Q: What is the starting design, and how does it sit on its target?
The target, a DUF721 domain-containing protein from an Acidimicrobiia bacterium: MGLDPIGDMLTPFLERLGLARPDTAARLGTEWAELAGEPWATDTRPAGLNSGELVVEVRSAATVSVLRYRTGELLERLDEALGEGTVEVIRLRVAREPF
The binder, an antibody Fv: VH: QVQLVQSGAEVKKPGASVKVSCKASGYNFTASRVSWVRQAPGQGLEWMGVIKVGETPNYAQKLQGRVTMTTDTSTSTAYMELRSLRSDDTAVYYCARARKNYLVVWGQGTTVTVSS VL: DIQMTQSPSSLSASVGDRVTITCRASEDIDDDLSWYQQKPGKAPKLLIYAASLVYTGVPSRFSGSGSGTDFTLTISSLQPEDFATYYCQQGYSGVTFGQGTKLEIK

Modelled complex:
Amino acid sequence: MGLDPIGDMLTPFLERLGLARPDTAARLGTEWAELAGEPWATDTRPAGLNSGELVVEVRSAATVSVLRYRTGELLERLDEALGEGTVEVIRLRVAREPF
Amino acid sequence: QVQLVQSGAEVKKPGASVKVSCKASGYNFTASRVSWVRQAPGQGLEWMGVIKVGETPNYAQKLQGRVTMTTDTSTSTAYMELRSLRSDDTAVYYCARARKNYLVVWGQGTTVTVSS
Amino acid sequence: DIQMTQSPSSLSASVGDRVTITCRASEDIDDDLSWYQQKPGKAPKLLIYAASLVYTGVPSRFSGSGSGTDFTLTISSLQPEDFATYYCQQGYSGVTFGQGTKLEIK
Repeated sequence: MGLDPIGDMLTPFLERLGLARPDTAARLGTEWAELAGEPWATDTRPAGLNSGELVVEVRSAATVSVLRYRTGELLERLDEALGEGTVEVIRLRVAREPF
Repeated sequence: QVQLVQSGAEVKKPGASVKVSCKASGYNFTASRVSWVRQAPGQGLEWMGVIKVGETPNYAQKLQGRVTMTTDTSTSTAYMELRSLRSDDTAVYYCARARKNYLVVWGQGTTVTVSS
Repeated sequence: DIQMTQSPSSLSASVGDRVTITCRASEDIDDDLSWYQQKPGKAPKLLIYAASLVYTGVPSRFSGSGSGTDFTLTISSLQPEDFATYYCQQGYSGVTFGQGTKLEIK
């Protein structure tokens, strides 16, 4: 996979402003199920991406106990779909309200 | 599959320099950082520094002035050069792929022996 | 510099035991803490990152906890292959390793 020269120049700027790339934010919001796959599609939702840190909300604490063992798989999927360097680390948090 | 393959063992005299190579495969070299860590015989791990293509390297303060880290994107290879070697630089030198500061994949290590 | 202090320096345990290794940071590092396993003559392997997230391929008997300054690695039921040296590492400001904890068979 080759790097996008224009995309490479824009990403550091957006990250300094605390923003994901415009197309990345849209894809996370609308394509989560396809980007992340199961069980992430069913049990989670993206809550924000800032400076490479993706916060993922999880339906329950019991589900977090399982998913903490599978974030490496999610990172690999996101690297493939969004390009390496876009998501550096996953953080898991239980959603405040059911979804 | 992500791999980091390092150059072979080196024997050096005090005052010399050593340059260790670390060839990466299986991931986007320019999107990731390479960290260097050494381990003296029977001792723990000591971080030496980190480099990413397009960024100024960040070196451990103890080694500032003696170490240079570089990359060659055409061969996906990172280099670490340590100058003015002393006997207490005898160690196994590791490169590792870093996600932020987590060292997710390590090279096999390069033994550098500094003896008079 | 942020110092990382592991406890204990070494311990002996039997297969099947539950083992806890602790790591203390000299200042608040949030959850920017990882754990590595190293067997003699081998490179370290990442076990845990972000204090509690388990890296791909790591057995479920390994778990991590903590935030701020106090962190714990737990092995719930020791297996013969778990006898190794364990290192914690902060990545909050620079990179610092703990001094290591050698886990030996009793």

A: All structures and outcomes here are model predictions, untested by experiment. Numbering runs sequentially along each chain, and binder residues are marked VH or VL.

The VH loops face an acidic patch. In CDR-H3, VH R97 pairs with target E84 and VH R99 with target D79, while VH K100 and Y102 lie against target V89. VL CDR-L2 and the nearby framework run along the target helix bearing R68, Y69 and T71, and VL D31 pairs with target R91 on a strand.

Q: If the binder carried VL S52Q, would its binding get stronger?

A: Yes, it is predicted to get stronger. In CDR-L2, serine only grazes target R68, whereas glutamine hydrogen-bonds to it. The longer reach probably helps, even though VH R97 loses its salt bridge to target E84. This mutant becomes the working design.

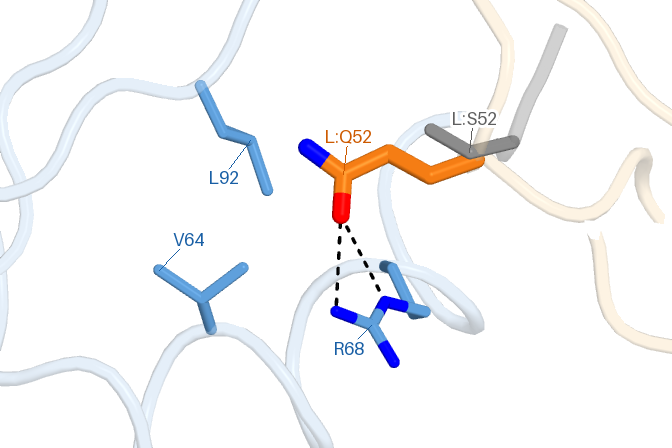
VL S52Q near target V64, R68 and L92, with the old side chain gray, the new one orange and target residues blue. Here and below, any dashes link polar atoms that lie close in one sampled model; the text counts only contacts that most of the models share.

Q: After VH Y27L + VH R33L + VL Y49R, does it bind more or less avidly?

A: Far less avidly, the model suggests, and no reliable pose emerges. In CDR-H1, VH Y27 only brushes target E84, but VH R33 has a salt bridge to target E88 that leucine cannot make. Framework VL Y49 hydrogen-bonds to target T71. No single mutation can be blamed, and all are dropped.

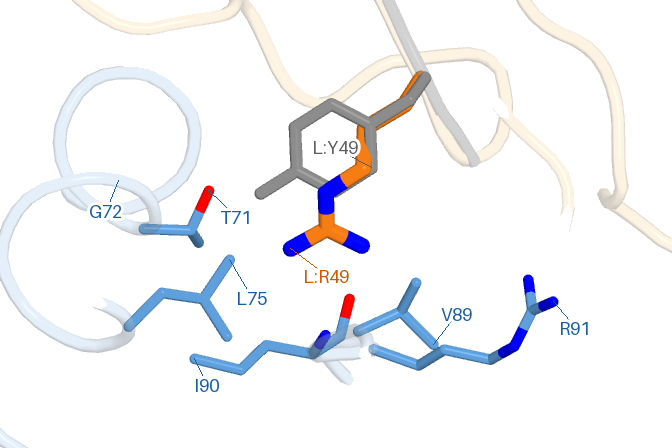
VL Y49R laid onto the earlier design's pose, near target T71, V89 and R91.

Q: True or false: the VL V54G mutant would outperform the working design.

A: False, it is predicted to underperform. Glycine keeps this CDR-L2 position's backbone hydrogen bond with target R68, but gives up valine's packing against target Y69. That may be the cost in this setting, though CDR-H3 contacts also shift. Valine stays.

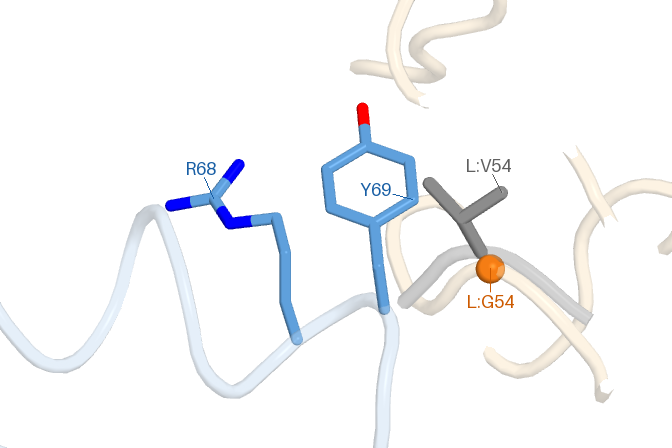
VL V54G beside target R68 and Y69.

Q: Predict the consequence of VH V104D for target engagement.

A: Engagement is predicted to weaken. Neither side chain at this CDR-H3 position steadily touches the target, yet VH R99, K100 and Y102 lose hydrogen bonds to target V87, E88 and R91, respectively. The new charge may unsettle the loop, and the mutation is not kept.

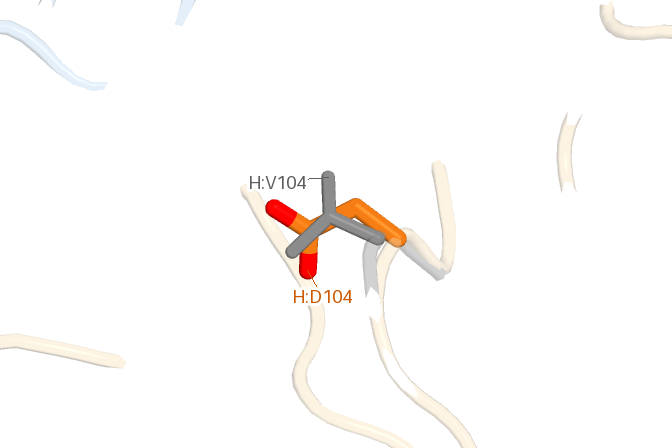
VH V104D, with no target residue close enough to draw.

Q: Would VH A31F + VL Y49I + VL T56R strengthen binding?

A: No, predicted binding weakens sharply, and the binder cannot be placed with confidence. The small VH A31 in CDR-H1 rests against target E84, VL Y49 bonds to target T71, and VL T56 in CDR-L2 skims target G72. Added bulk or a lost bond could matter, but the effects cannot be separated. The working design is unchanged.

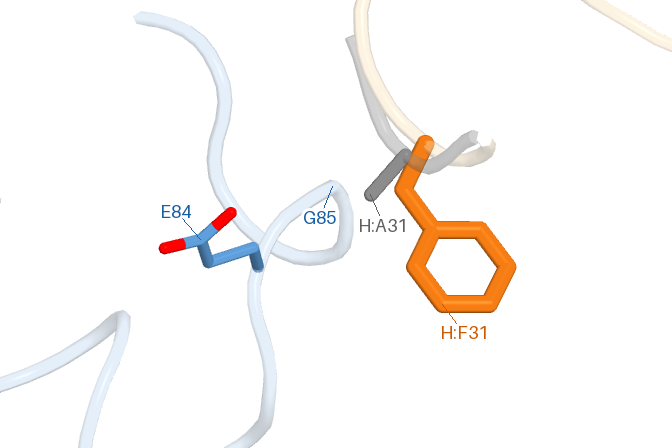
VH A31F laid onto the earlier design's pose, near target E84 and G85.

Q: With VL D32G + VL Q52D + VL T56K, is binding more or less avid?

A: Much less avid in the prediction, with no dependable pose. Glycine removes the salt bridge from VL D32 in CDR-L1 to target R91, aspartate shortens the side chain that reaches target R68, and lysine adds charge near target G72. Any of these could contribute, and none is kept.

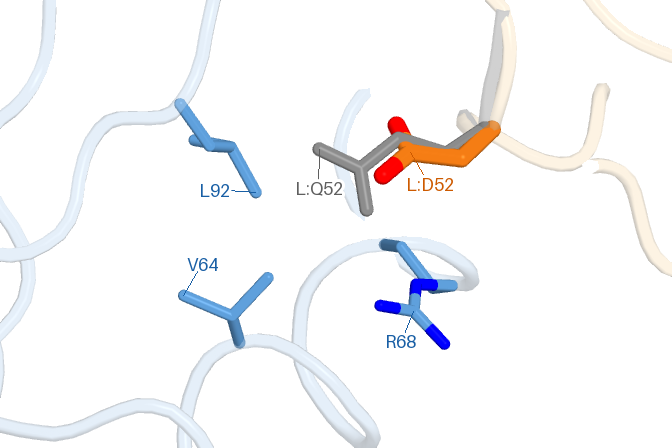
VL Q52D laid onto the earlier design's pose, near target V64, R68 and L92.

Q: True or false: VH R99K would beat the working design.

A: False, it is expected to fall far short, and the pose becomes uncertain. The arginine lies against target L75 and E88, pairs with D79, and hydrogen-bonds to the backbone of V87 and E88. Lysine keeps the charge but lacks the broad guanidinium group, so it probably cannot hold these partners together. Arginine stays.

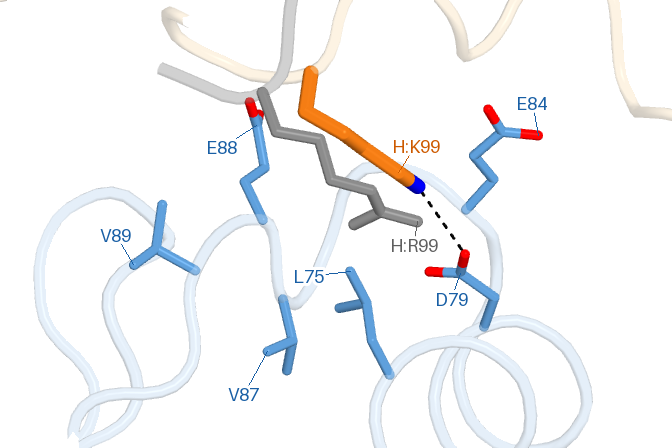
VH R99K among target L75, D79, V87 and E88.

Q: What should VL D31Q + VL L53N + VL V54G do to engagement?

A: The model favors stronger engagement. In CDR-L2, VL L53 rests against target R68, T71 and L92, whereas asparagine hydrogen-bonds to the backbone of target I90. VL Q31 in CDR-L1 gives up the salt bridge to target R91, and VL G54 again keeps only its backbone bond to target R68. Elsewhere, VH R97 regains target E84.

VL V54G is unfavorable alone, so its partners may offset or alter its effect, but this mutant cannot apportion credit. All three mutations enter the working design.

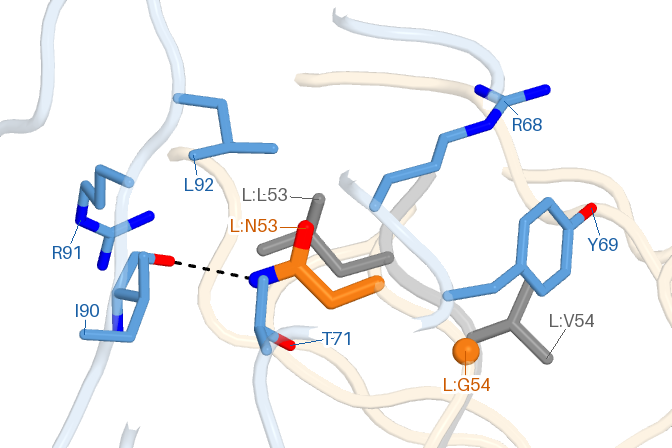
VL L53N + VL V54G near target R68, Y69, T71, I90 and L92.

Q: If the binder carried VH K100T, would it bind more strongly?

A: No, it is predicted to bind more weakly. This CDR-H3 lysine forms a salt bridge with target E53 and a hydrogen bond to the backbone of target S51. Threonine bonds to target E88 but loses those partners, which suggests that length and positive charge matter here. Lysine stays.

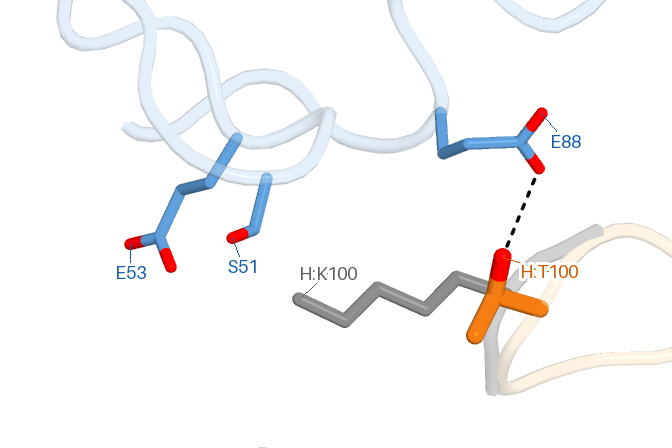
VH K100T near target S51, E53 and E88.

Q: After VL T56H, does it bind more or less avidly?

A: Less avidly, by the model's estimate. Threonine lightly touches target G72, E73 and E76, and histidine just E73. VL Q52 and N53 actually gain hydrogen bonds to target R68, so the contacts do not explain the decline. The mutation is dropped.

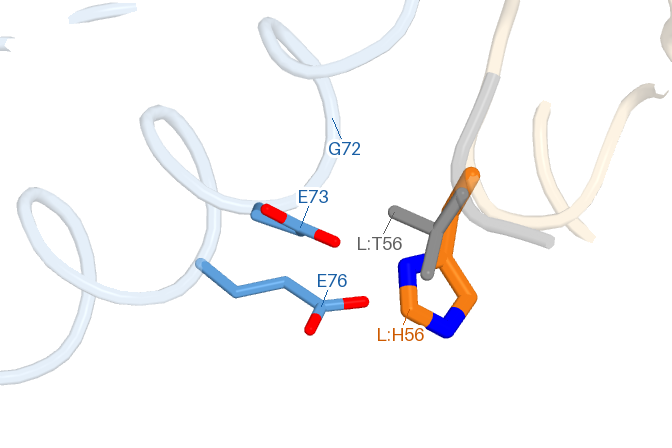
VL T56H near target G72, E73 and E76.

Q: True or false: the reversion VL N53L would outperform the working design.

A: False, it is predicted to do far worse. Leucine settles against target R68, I90 and L92 but cannot make asparagine's hydrogen bond to the I90 backbone, and VL Y49 loses its packing against target T71. This isolates asparagine's value in the current design, and suggests that the strand's edge prefers a polar partner. Asparagine stays.

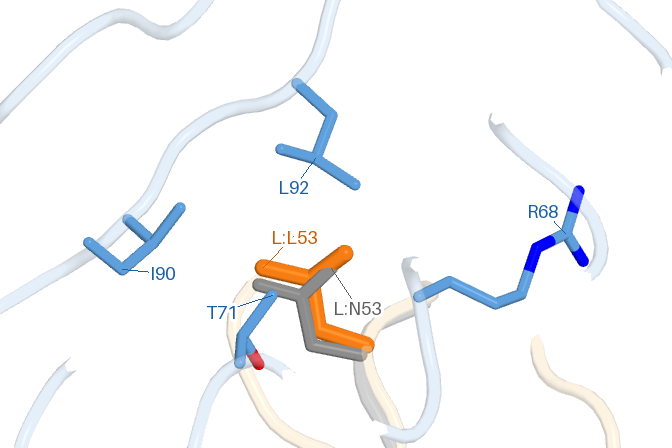
VL N53L among target R68, T71, I90 and L92.

Q: Predict the effect of VL Y49D on engagement.

A: Stronger engagement is expected. Tyrosine hydrogen-bonds to target T71 and lies against T71 and V89, while aspartate merely grazes V89, so local contacts do not explain the gain. The smaller residue may let others resettle: VL N53 now rests against target T71, and VH R99 gains a salt bridge and a hydrogen bond with target E88, although VH R33, K100 and Y102 lose bonds to it. The mutation joins the working design.

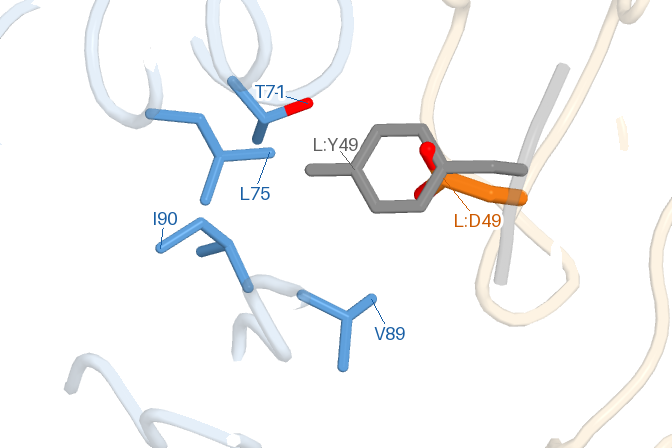
VL Y49D near target T71, L75, V89 and I90.

Q: Would VH Y27F make binding stronger?

A: No, predicted binding stays about the same. Either ring only brushes target E84, so the hydroxyl seems dispensable. VH R99 loses its salt bridge to target E88 without evident cost. The working design keeps tyrosine.

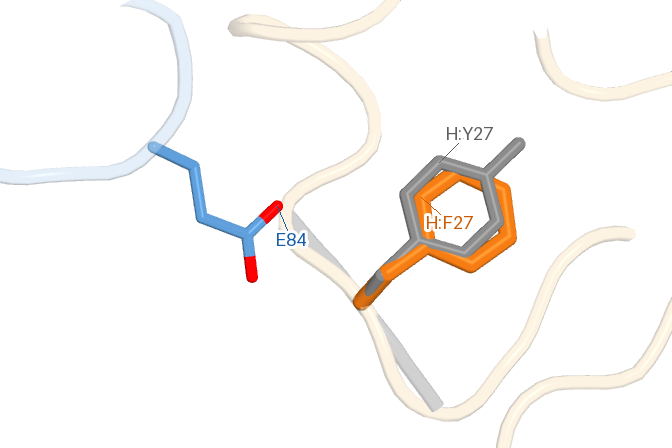
VH Y27F beside target E84.

Q: With VL Q31S, is binding more or less avid?

A: Apparently neither, as modelled binding looks unchanged. Glutamine and serine both make only glancing contact with target R91, so the shorter side chain probably has little to lose. Glutamine stays.

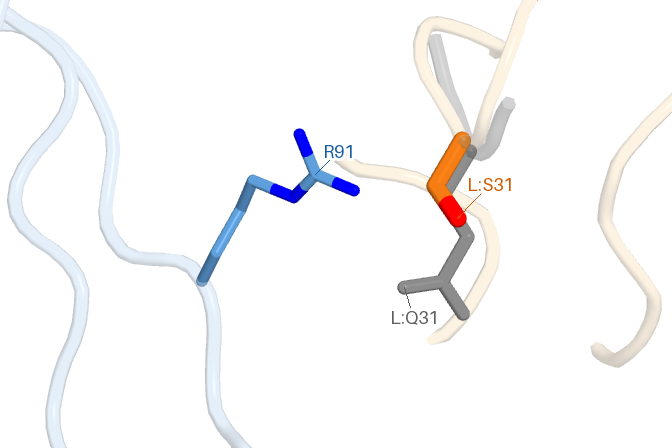
VL Q31S beside target R91.

Q: True or false: VH R33I + VH R99K + VL G54E would outperform the working design.

A: False, it is predicted to underperform badly, with no trustworthy pose. VH R33 has no steady target contact by now, and VL G54 meets target R68 through its backbone. VH R99 holds target D79, V87 and E88. Lysine there is already very costly alone in an earlier design, so it may suffice to explain this, leaving the other mutations unjudged. None is kept.

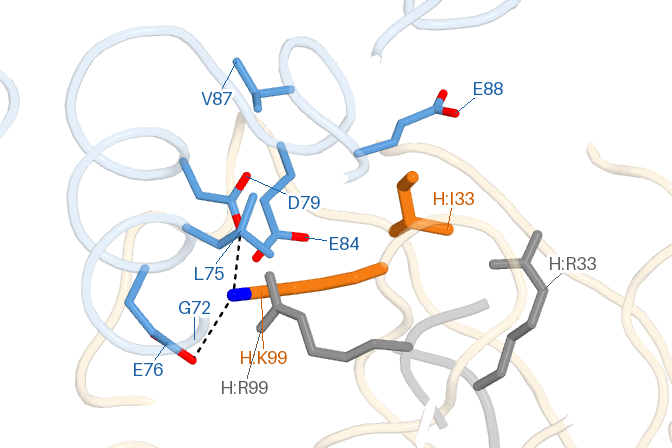
VH R99K + VH R33I near target L75, D79, E84, V87 and E88.

Q: Which design comes out best overall?

A: The one with VL D31Q + Y49D + S52Q + L53N + V54G and an unchanged VH. It is predicted to bind far better than the start, with a confidently modelled interface.
Its sequence: VH: QVQLVQSGAEVKKPGASVKVSCKASGYNFTASRVSWVRQAPGQGLEWMGVIKVGETPNYAQKLQGRVTMTTDTSTSTAYMELRSLRSDDTAVYYCARARKNYLVVWGQGTTVTVSS VL: DIQMTQSPSSLSASVGDRVTITCRASEDIDQDLSWYQQKPGKAPKLLIDAAQNGYTGVPSRFSGSGSGTDFTLTISSLQPEDFATYYCQQGYSGVTFGQGTKLEIK

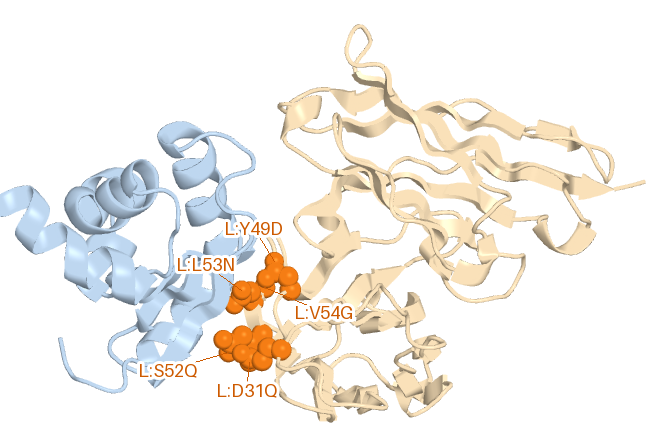
The whole final complex, with the target pale blue, the binder pale orange and side chains that differ from the start as orange spheres.

Q: What does this target want from a binder?

A: The predictions favor long, positive CDR-H3 side chains facing its acidic patch: arginine at VH 99 for target D79 and the V87 and E88 backbone, and lysine at VH 100 for target E53. VH R97 also pairs with target E84, and VH Y102 covers target V89.

In CDR-L2 they favor amides: asparagine at VL 53 for the target I90 backbone, and glutamine at VL 52, which bonds to target R68 or, in the final design, the L92 backbone. The backbone of VL 54, 60, 62 and 64 holds target R68 and Y69, while VL D30 and D32 pair with target R91. Aspartate is preferred to tyrosine at VL 49, and VH 27 and VL 31 tolerate the modest swaps tried.

The predictions disfavor lysine at VH 99, threonine at VH 100, aspartate at VH 104, leucine at VL 53 and histidine at VL 56. Glycine at VL 54 appears in an improved design only with accompanying mutations.